The target is a HicB-like antitoxin domain-containing protein from Terriglobia, and the sequence used here may be just one domain of it. Its binding site spans several strands and a neighboring helix, with hydrophobic patches on both and charged residues around the rim.

Target sequence: MEHYQALFEPDRKAGGYVVTFPDFGYGVTQGETDEEAMDMAQDLLMLTIGDYIREGKQLPAPSRRRRAKFRCVLLPALQSAKVDLYTAFLAAGLKKAEFARRIGIPKTHIERLFSLRHHSRLDQIEAALRVLGKRLHVEVRPAA

The starting design, a 66-residue helical minibinder: MDVRDLFDEWDRRIGRSKERSIEIWERSLAELPDSEPEEREAIEAALAFLREPREEFLERVAREAA

Co-folded model of the target and the binder:
Amino acid sequence: MEHYQALFEPDRKAGGYVVTFPDFGYGVTQGETDEEAMDMAQDLLMLTIGDYIREGKQLPAPSRRRRAKFRCVLLPALQSAKVDLYTAFLAAGLKKAEFARRIGIPKTHIERLFSLRHHSRLDQIEAALRVLGKRLHVEVRPAA
Amino acid sequence: MDVRDLFDEWDRRIGRSKERSIEIWERSLAELPDSEPEEREAIEAALAFLREPREEFLERVAREAA
Repeated sequence: MEHYQALFEPDRKAGGYVVTFPDFGYGVTQGETDEEAMDMAQDLLMLTIGDYIREGKQLPAPSRRRRAKFRCVLLPALQSAKVDLYTAFLAAGLKKAEFARRIGIPKTHIERLFSLRHHSRLDQIEAALRVLGKRLHVEVRPAA
Repeated sequence: MDVRDLFDEWDRRIGRSKERSIEIWERSLAELPDSEPEEREAIEAALAFLREPREEFLERVAREAA
């Protein structure tokens, strides 16, 4: 999944940050510490992307902003895989009913695969991606 | 989830008073050099979102979804 950047503007009086995502054009959050602000940014990103998926909309392309205040916000691995699945599904041009039939699941289960709130099994996501001619690649990196 | 639920979630996520968030963004905008158009654009969008009345926001999102 390509990463979205958020603008982290410091609260110089109380500490912490106020945060917005330029690529979506709406939505703000905040945190009283650096760590809380990043956690809240991740929650806001998931909420916003989840709304796009629910509406069947194409996600905006992530821009690359050069200023240090623009920081990459990562979704958790499961949610990132679901966003990539959704993006691949849209690119394929299939109807949800046809996609569900090709995977071998009920149409109502497609909504679970696309839901960032639902904890789908990884093998289900892999099977759905295979129908679209895609495979997951997983990489583990040092935390710092 | 409908747009009202999204708006309520965004209000809760602000965590500070809306007025204080606006003050922080306004100060940042006032201090921003003219040579930073990308940051200016992002701050202006954040302020527009915070200043938009809830009813107008809900109507705008409903029109765009139609």

All structures and outcomes below were computed, not measured.

In the starting model, the binder's first helix laid L6 and W10 against L47 on the target helix. Its second helix crossed the strands, with I24 and W25 on target V18. Its third helix put F49 on target Y26, G27 and V28, while glutamates around the start of that helix met the target's basic R65, R67 and K69. Each mutant was made from the working design, meaning the best one found up to that point.

W10Y/A46F was computed to be strongly unfavorable. Binder W10 had rested on target Y26, L44 and L47, and binder A46 on target T20, but the mutant could not be placed reliably. Tyrosine offers less hydrophobic surface than tryptophan, and phenylalanine needs far more room than alanine, so either swap could have been responsible.

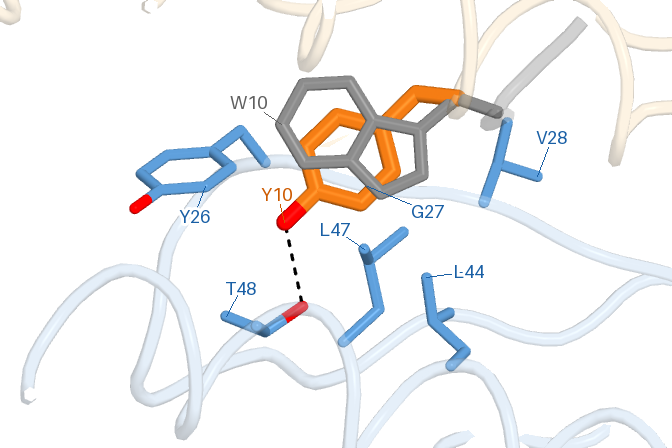
W10Y beside target Y26, L44 and L47, with the old side chain gray, the new one orange and target residues blue. Here and below, any dashes link polar atoms that lie close in one sampled model; the discussion ignores those that don't recur across predictions.

With A46P, the modelled interface was essentially unchanged, and the swap was not kept. Proline sat on target T20 just as alanine had. Elsewhere, binder R13 reached target L47 and binder E39 left target L7. Proline often disturbs a helix, but its compactness may have made it acceptable here.

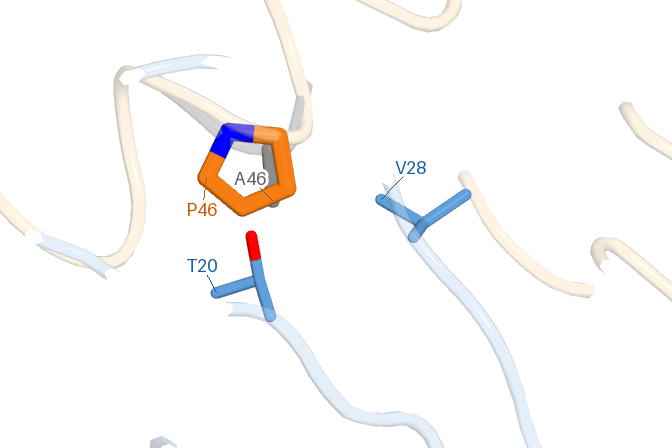
A46P next to target T20 and V28.

L6I was computed to be neutral and was not adopted. In the first helix, leucine had touched target L47 and D51, whereas the beta-branched isoleucine reached only L47. Binder W10 also lost target L44, while binder I14 gained target Q30, so these small changes may have cancelled out.

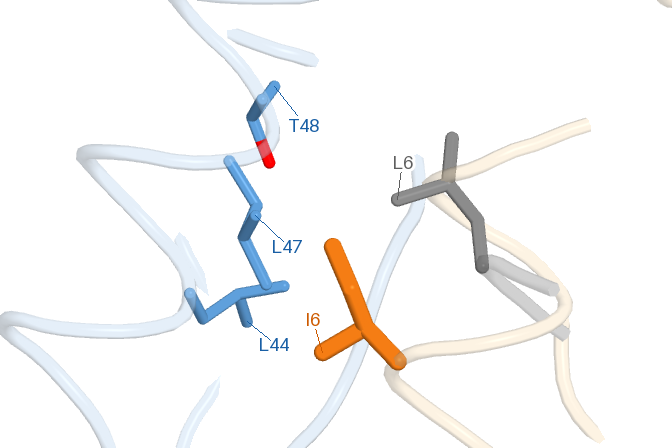
L6I near target L44, L47 and T48, with the old binder laid onto the new pose.

The modelled interface deteriorated with W25I/E38Y. Binder W25 had spread across target L7, E9, V18, V19 and T20, of which isoleucine retained E9 and V18. Binder Y38 kept the backbone hydrogen bond to target R65 but no longer lay against that residue. Both positions gave up contact, so the cost could not be assigned to either alone.

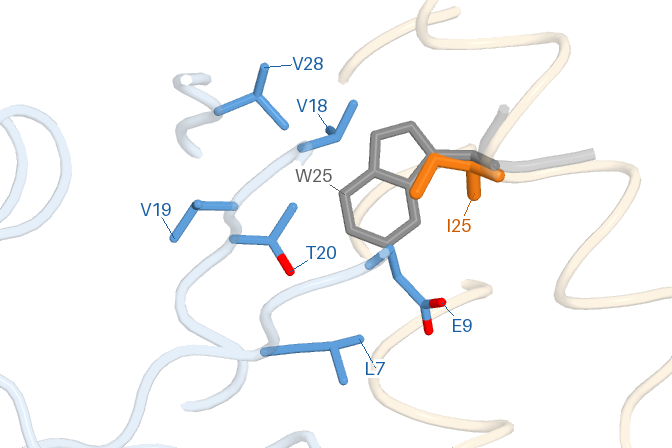
W25I over target L7, E9, V18, V19 and T20.

E36D/E38K/E39L/A42I was computed to be unfavorable. On the binder, the shorter D36 lost the salt bridge to target R67, K38 only grazed target R65, and L39 kept its hold on target L7 and F70 but could not pair with the charges of target R67 and K69. Binder I42 stayed on target P22 and traded target F70 for R65. Losing salt bridges to this basic loop is a plausible cause, although no swap was isolated.

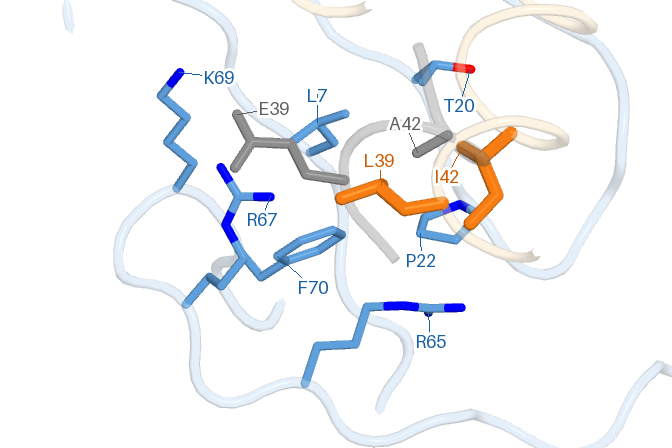
E39L and A42I among target L7, P22, R65, R67, K69 and F70.

E31R/E38N left the modelled interface about as good as before and was not carried forward. Binder R31 replaced a salt bridge to target R12 with a pairing of like charges, suggesting that this bridge was worth little. Binder N38 preserved both the packing and the hydrogen bond with target R65. That bond used the backbone, which may be why it survived the loss of the acid.

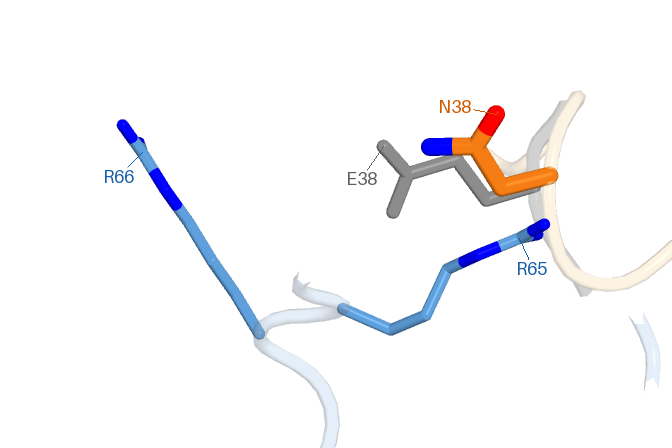
E38N beside target R65 and R66.

For E31L/E36S/E38D/E39Y, the modelled interface deteriorated sharply. No dependable bound arrangement emerged, leaving only the old contacts to reason from. Binder E31 had paired with target R12, binder E36 with target R67, and binder E39 with target R67 and K69. Since positions 31 and 38 had just tolerated other swaps, the changes at 36 and 39 were the likelier culprits.

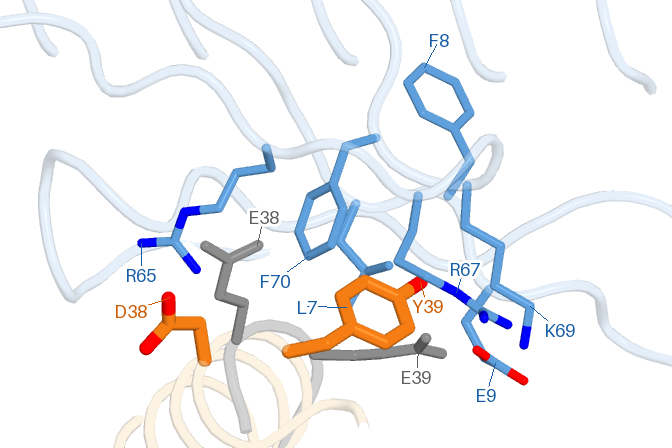
E39Y and E38D near target L7, R65, R67, K69 and F70, with the mutant laid onto the earlier design's pose.

S28T was computed to be unfavorable. In the binder's second helix, serine and threonine both touched target E9 and hydrogen-bonded to it, so the contacts did not explain the result. Threonine's extra methyl group may have fitted awkwardly, but that is a guess.

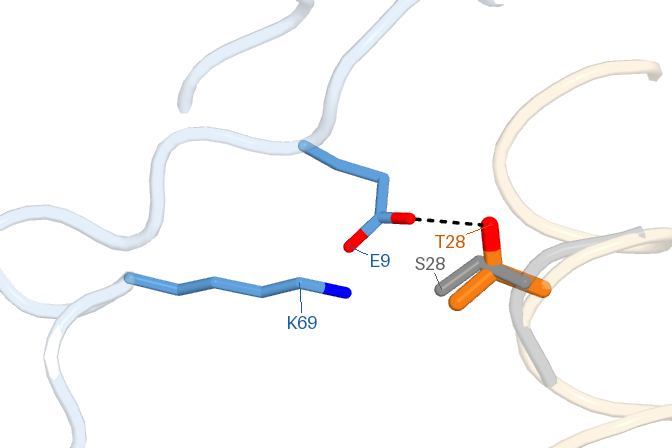
S28T with target E9 and K69.

R12E/I14M/G15P/I24V improved the modelled interface and became the working design. In the loop after the first helix, binder I14 and G15 had only brushed target Q30. Now M14 lay against target T29 and Q30, and P15 against target Q30 and E32. Binder V24 kept isoleucine's contacts with target D11 and V18, and binder position 12 had no lasting partner before or after. The loop was the likeliest source of the gain, through closer packing and perhaps proline's rigidity, but the swaps were only tested together.

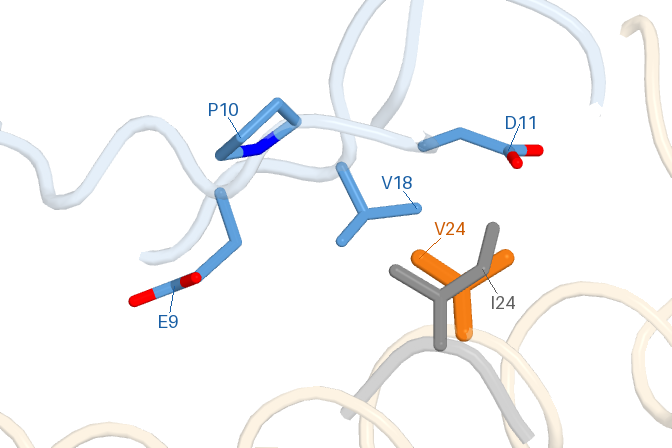
I24V against target E9, P10, D11 and V18.

P15Q/R16F was computed to be unfavorable. Binder Q15 gave up proline's contacts with target Q30 and E32. Binder R16 had formed a salt bridge to target D11 and hydrogen bonds to target Q30 and the backbone of target G15, whereas phenylalanine simply leaned on target V28 and Q30. The new packing apparently did not make up for what the two loop positions lost.

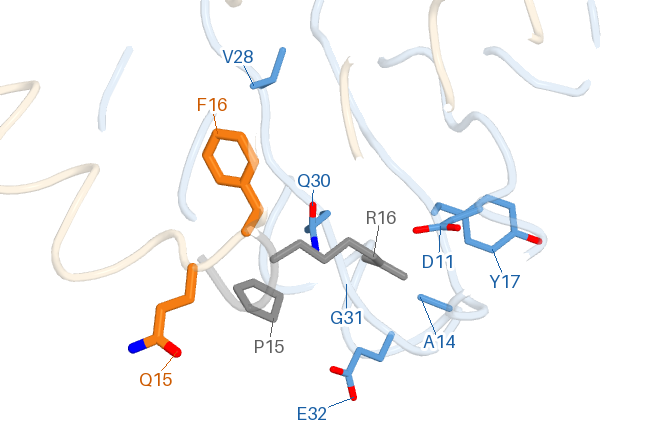
R16F and P15Q near target D11, V28, Q30 and E32.

S17N was computed to be favorable and joined the working design. Neither serine nor asparagine at this binder loop position held any consistent contact with the target, so the contacts offered no explanation. Asparagine readily adopts turn conformations and may have helped shape the loop.

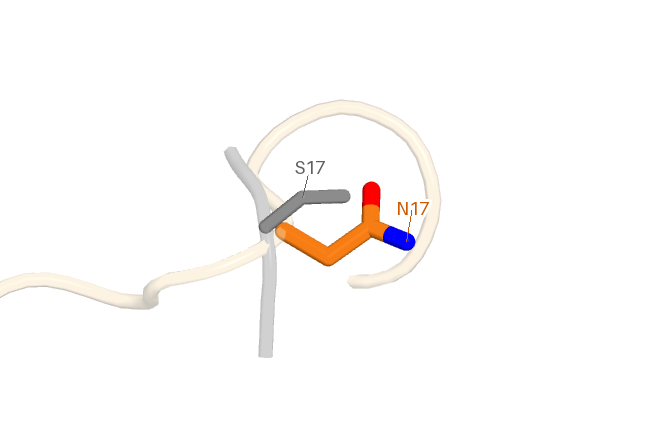
S17N, with no target residue close enough to be drawn.

With P15M, the modelled interface deteriorated severely. Binder P15, which by now rested on target V28, gave way to a methionine that found no stable partner. The binder shifted on the target, and its W10 lost target Y26 and G27 along with a hydrogen bond to target D51. As glutamine had also failed to make contact here, a long side chain may suit this loop position poorly.

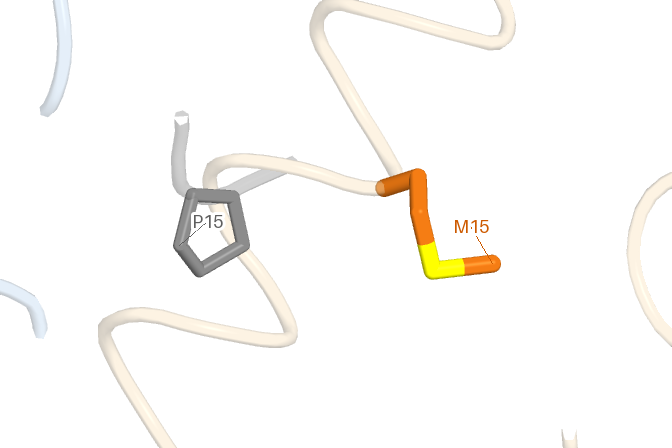
P15M, with the old binder laid onto the new pose and no target residue near enough to draw.

D5E/E9Y was computed to be unfavorable. Binder position 5 stayed clear of the target either way. Binder E9 had touched target L47 and formed a salt bridge with target R117, while tyrosine instead hydrogen-bonded to target D51. Binder W10 lost its own bond to D51 and its contact with L47, and binder R13 lost a backbone hydrogen bond to target T29. Tyrosine may have competed with the tryptophan and unseated the first helix.

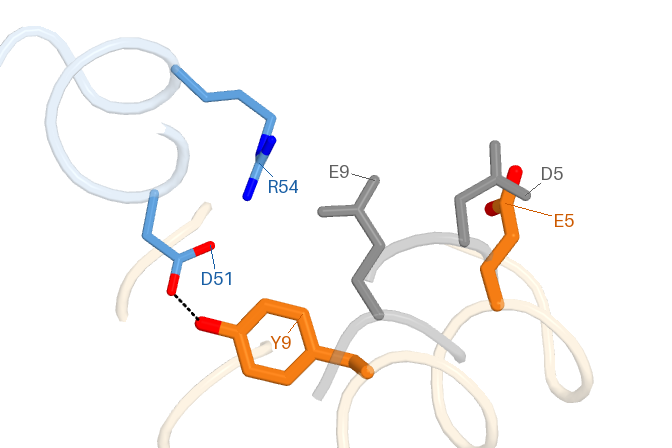
E9Y and D5E with target D51 and R54, the old binder laid onto the new pose.

P15G/W25L was computed to make little difference, so the working design stood. Glycine lost proline's contact with target V28, and leucine kept only target E9 and V18 from tryptophan's broad footprint. The first helix also rearranged its contacts, with binder L6 gaining target D43 and L47 and binder W10 losing target Y26. Either both swaps were tolerated or their effects offset each other.

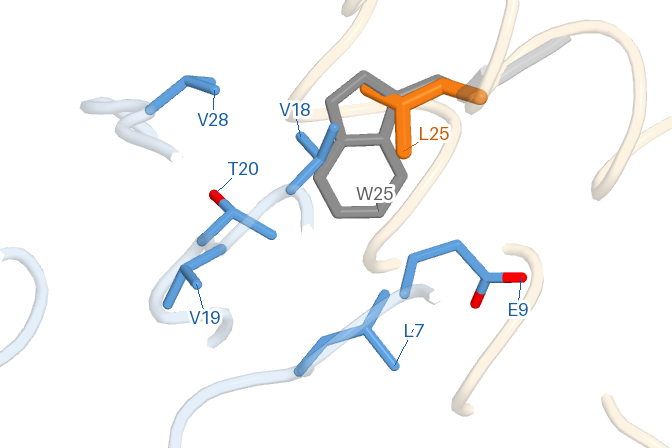
W25L over target L7, E9, V18, T20 and V28.

The modelled interface improved with R20M/W25L, and both swaps entered the working design. Binder M20 dropped the salt bridge to target D11, and binder L25 again covered just target E9 and V18. New packing appeared elsewhere: binder P15 on target T29, binder S21 on target V18, and binder A42 on target L7. Slimming the second helix may have let its neighbors settle closer. Because W25L had been neutral alongside P15G, it could not be credited on its own.

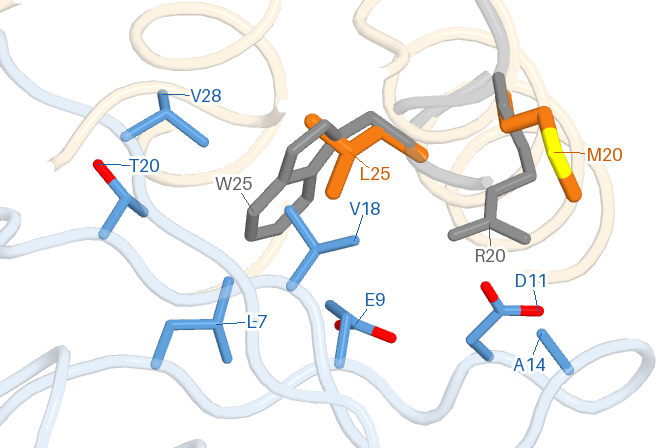
W25L and R20M near target L7, E9, D11 and V18.

A46K was computed to be highly unfavorable. Binder A46 had fitted against target T20, and with lysine there the model found no convincing placement for the binder. A long, charged side chain probably had no room against the strands. That reading agrees with proline being tolerated and with the poor showing of the mutant containing A46F.

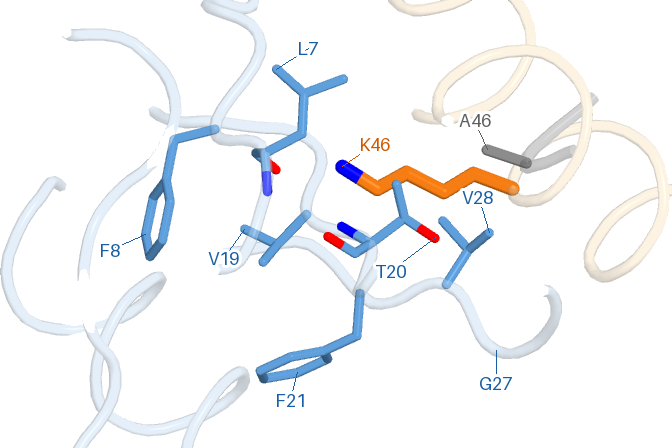
A46K among target L7, T20, F21 and V28, with the mutant laid onto the earlier design's pose.

R13E/E38R made the modelled interface deteriorate drastically. Binder R13 had lain against target D43 and L44 with a backbone hydrogen bond to target T29, and binder E38 had sat against target R65. The mutant's position was too uncertain to read new contacts from. Each reversal could have put like charges together, glutamate by target D43 and arginine by target R65, and their effects could not be separated.

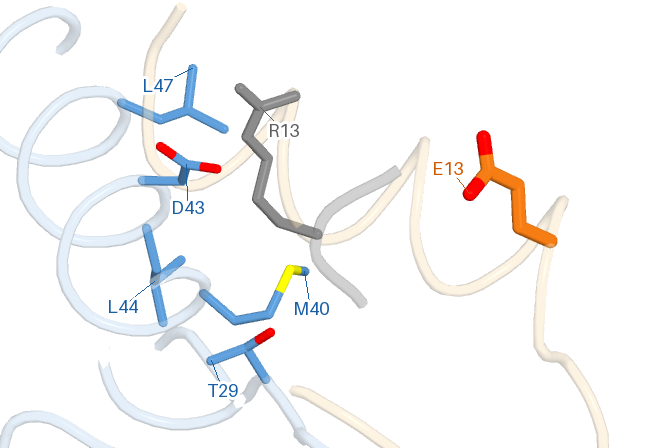
R13E near target T29, M40, D43 and L44, with the mutant laid onto the earlier design's pose.

E12L was computed to be unfavorable. Binder E12 had only skimmed target M40, whereas leucine settled on target L47. Meanwhile binder E9 lost that same L47, and binder W10 lost target Y26 and G27. Binder R13 gained a backbone hydrogen bond with target V28 and a salt bridge to target D51, but came close to the positive target R54. The added hydrophobic residue seems to have drawn the first helix into a poorer arrangement.

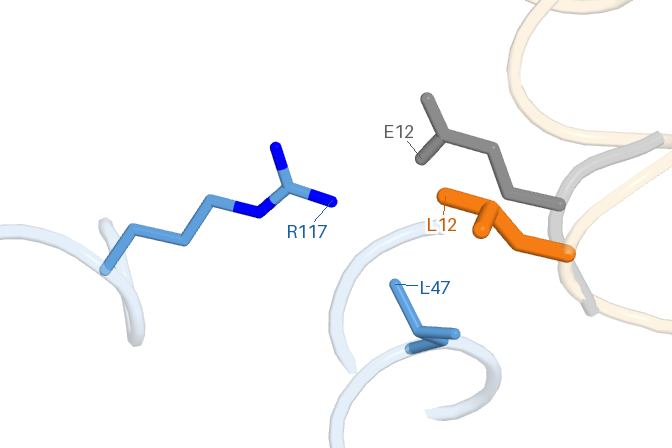
E12L with target L47 and R117, the old binder laid onto the new pose.

The best design overall was the one reached with R20M/W25L, carrying R12E/I14M/G15P/S17N/R20M/I24V/W25L relative to the start. It was computed to be far more favorable than the starting design, and its interface was predicted with confidence.

Final sequence: MDVRDLFDEWDERMPRNKEMSIEVLERSLAELPDSEPEEREAIEAALAFLREPREEFLERVAREAA

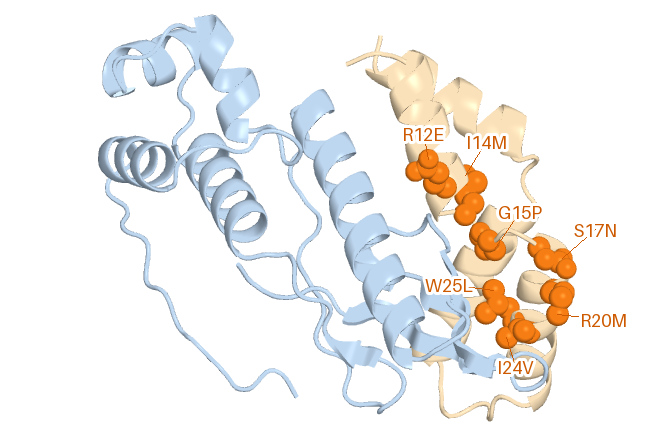
The whole final complex, with the target pale blue, the binder pale orange and side chains that differ from the start as orange spheres.

Against the target helix, the predictions favor a tryptophan at binder position 10, covering target Y26, G27, L44 and L47 and hydrogen-bonding to D51. It is flanked by a glutamate at 9 for target R117 and an arginine at 13 beside target D43. In the following binder loop, they favor methionine at 14 with a compact proline at 15 over target V28 to Q30, and asparagine at 17.

Across the strands, modest side chains sufficed in the models: binder V24 and L25 on target V18, accompanied by M20, and binder S28 bonded to target E9. Binder position 46 should stay small against target T20. Binder F49 and L50 also covered target V28, although they were never varied. At the target's basic loop, the predictions favor glutamates at binder positions 36 and 39, paired with target R67 and K69.

The single swaps argue against lysine at binder position 46, methionine at 15, threonine at 28 and leucine at 12. With less certainty, the combined swaps argue against tyrosine at 9 or 10, an aromatic ring at 46, replacing the glutamates at 36 and 39, and reversing the charges at 13 and 38 together.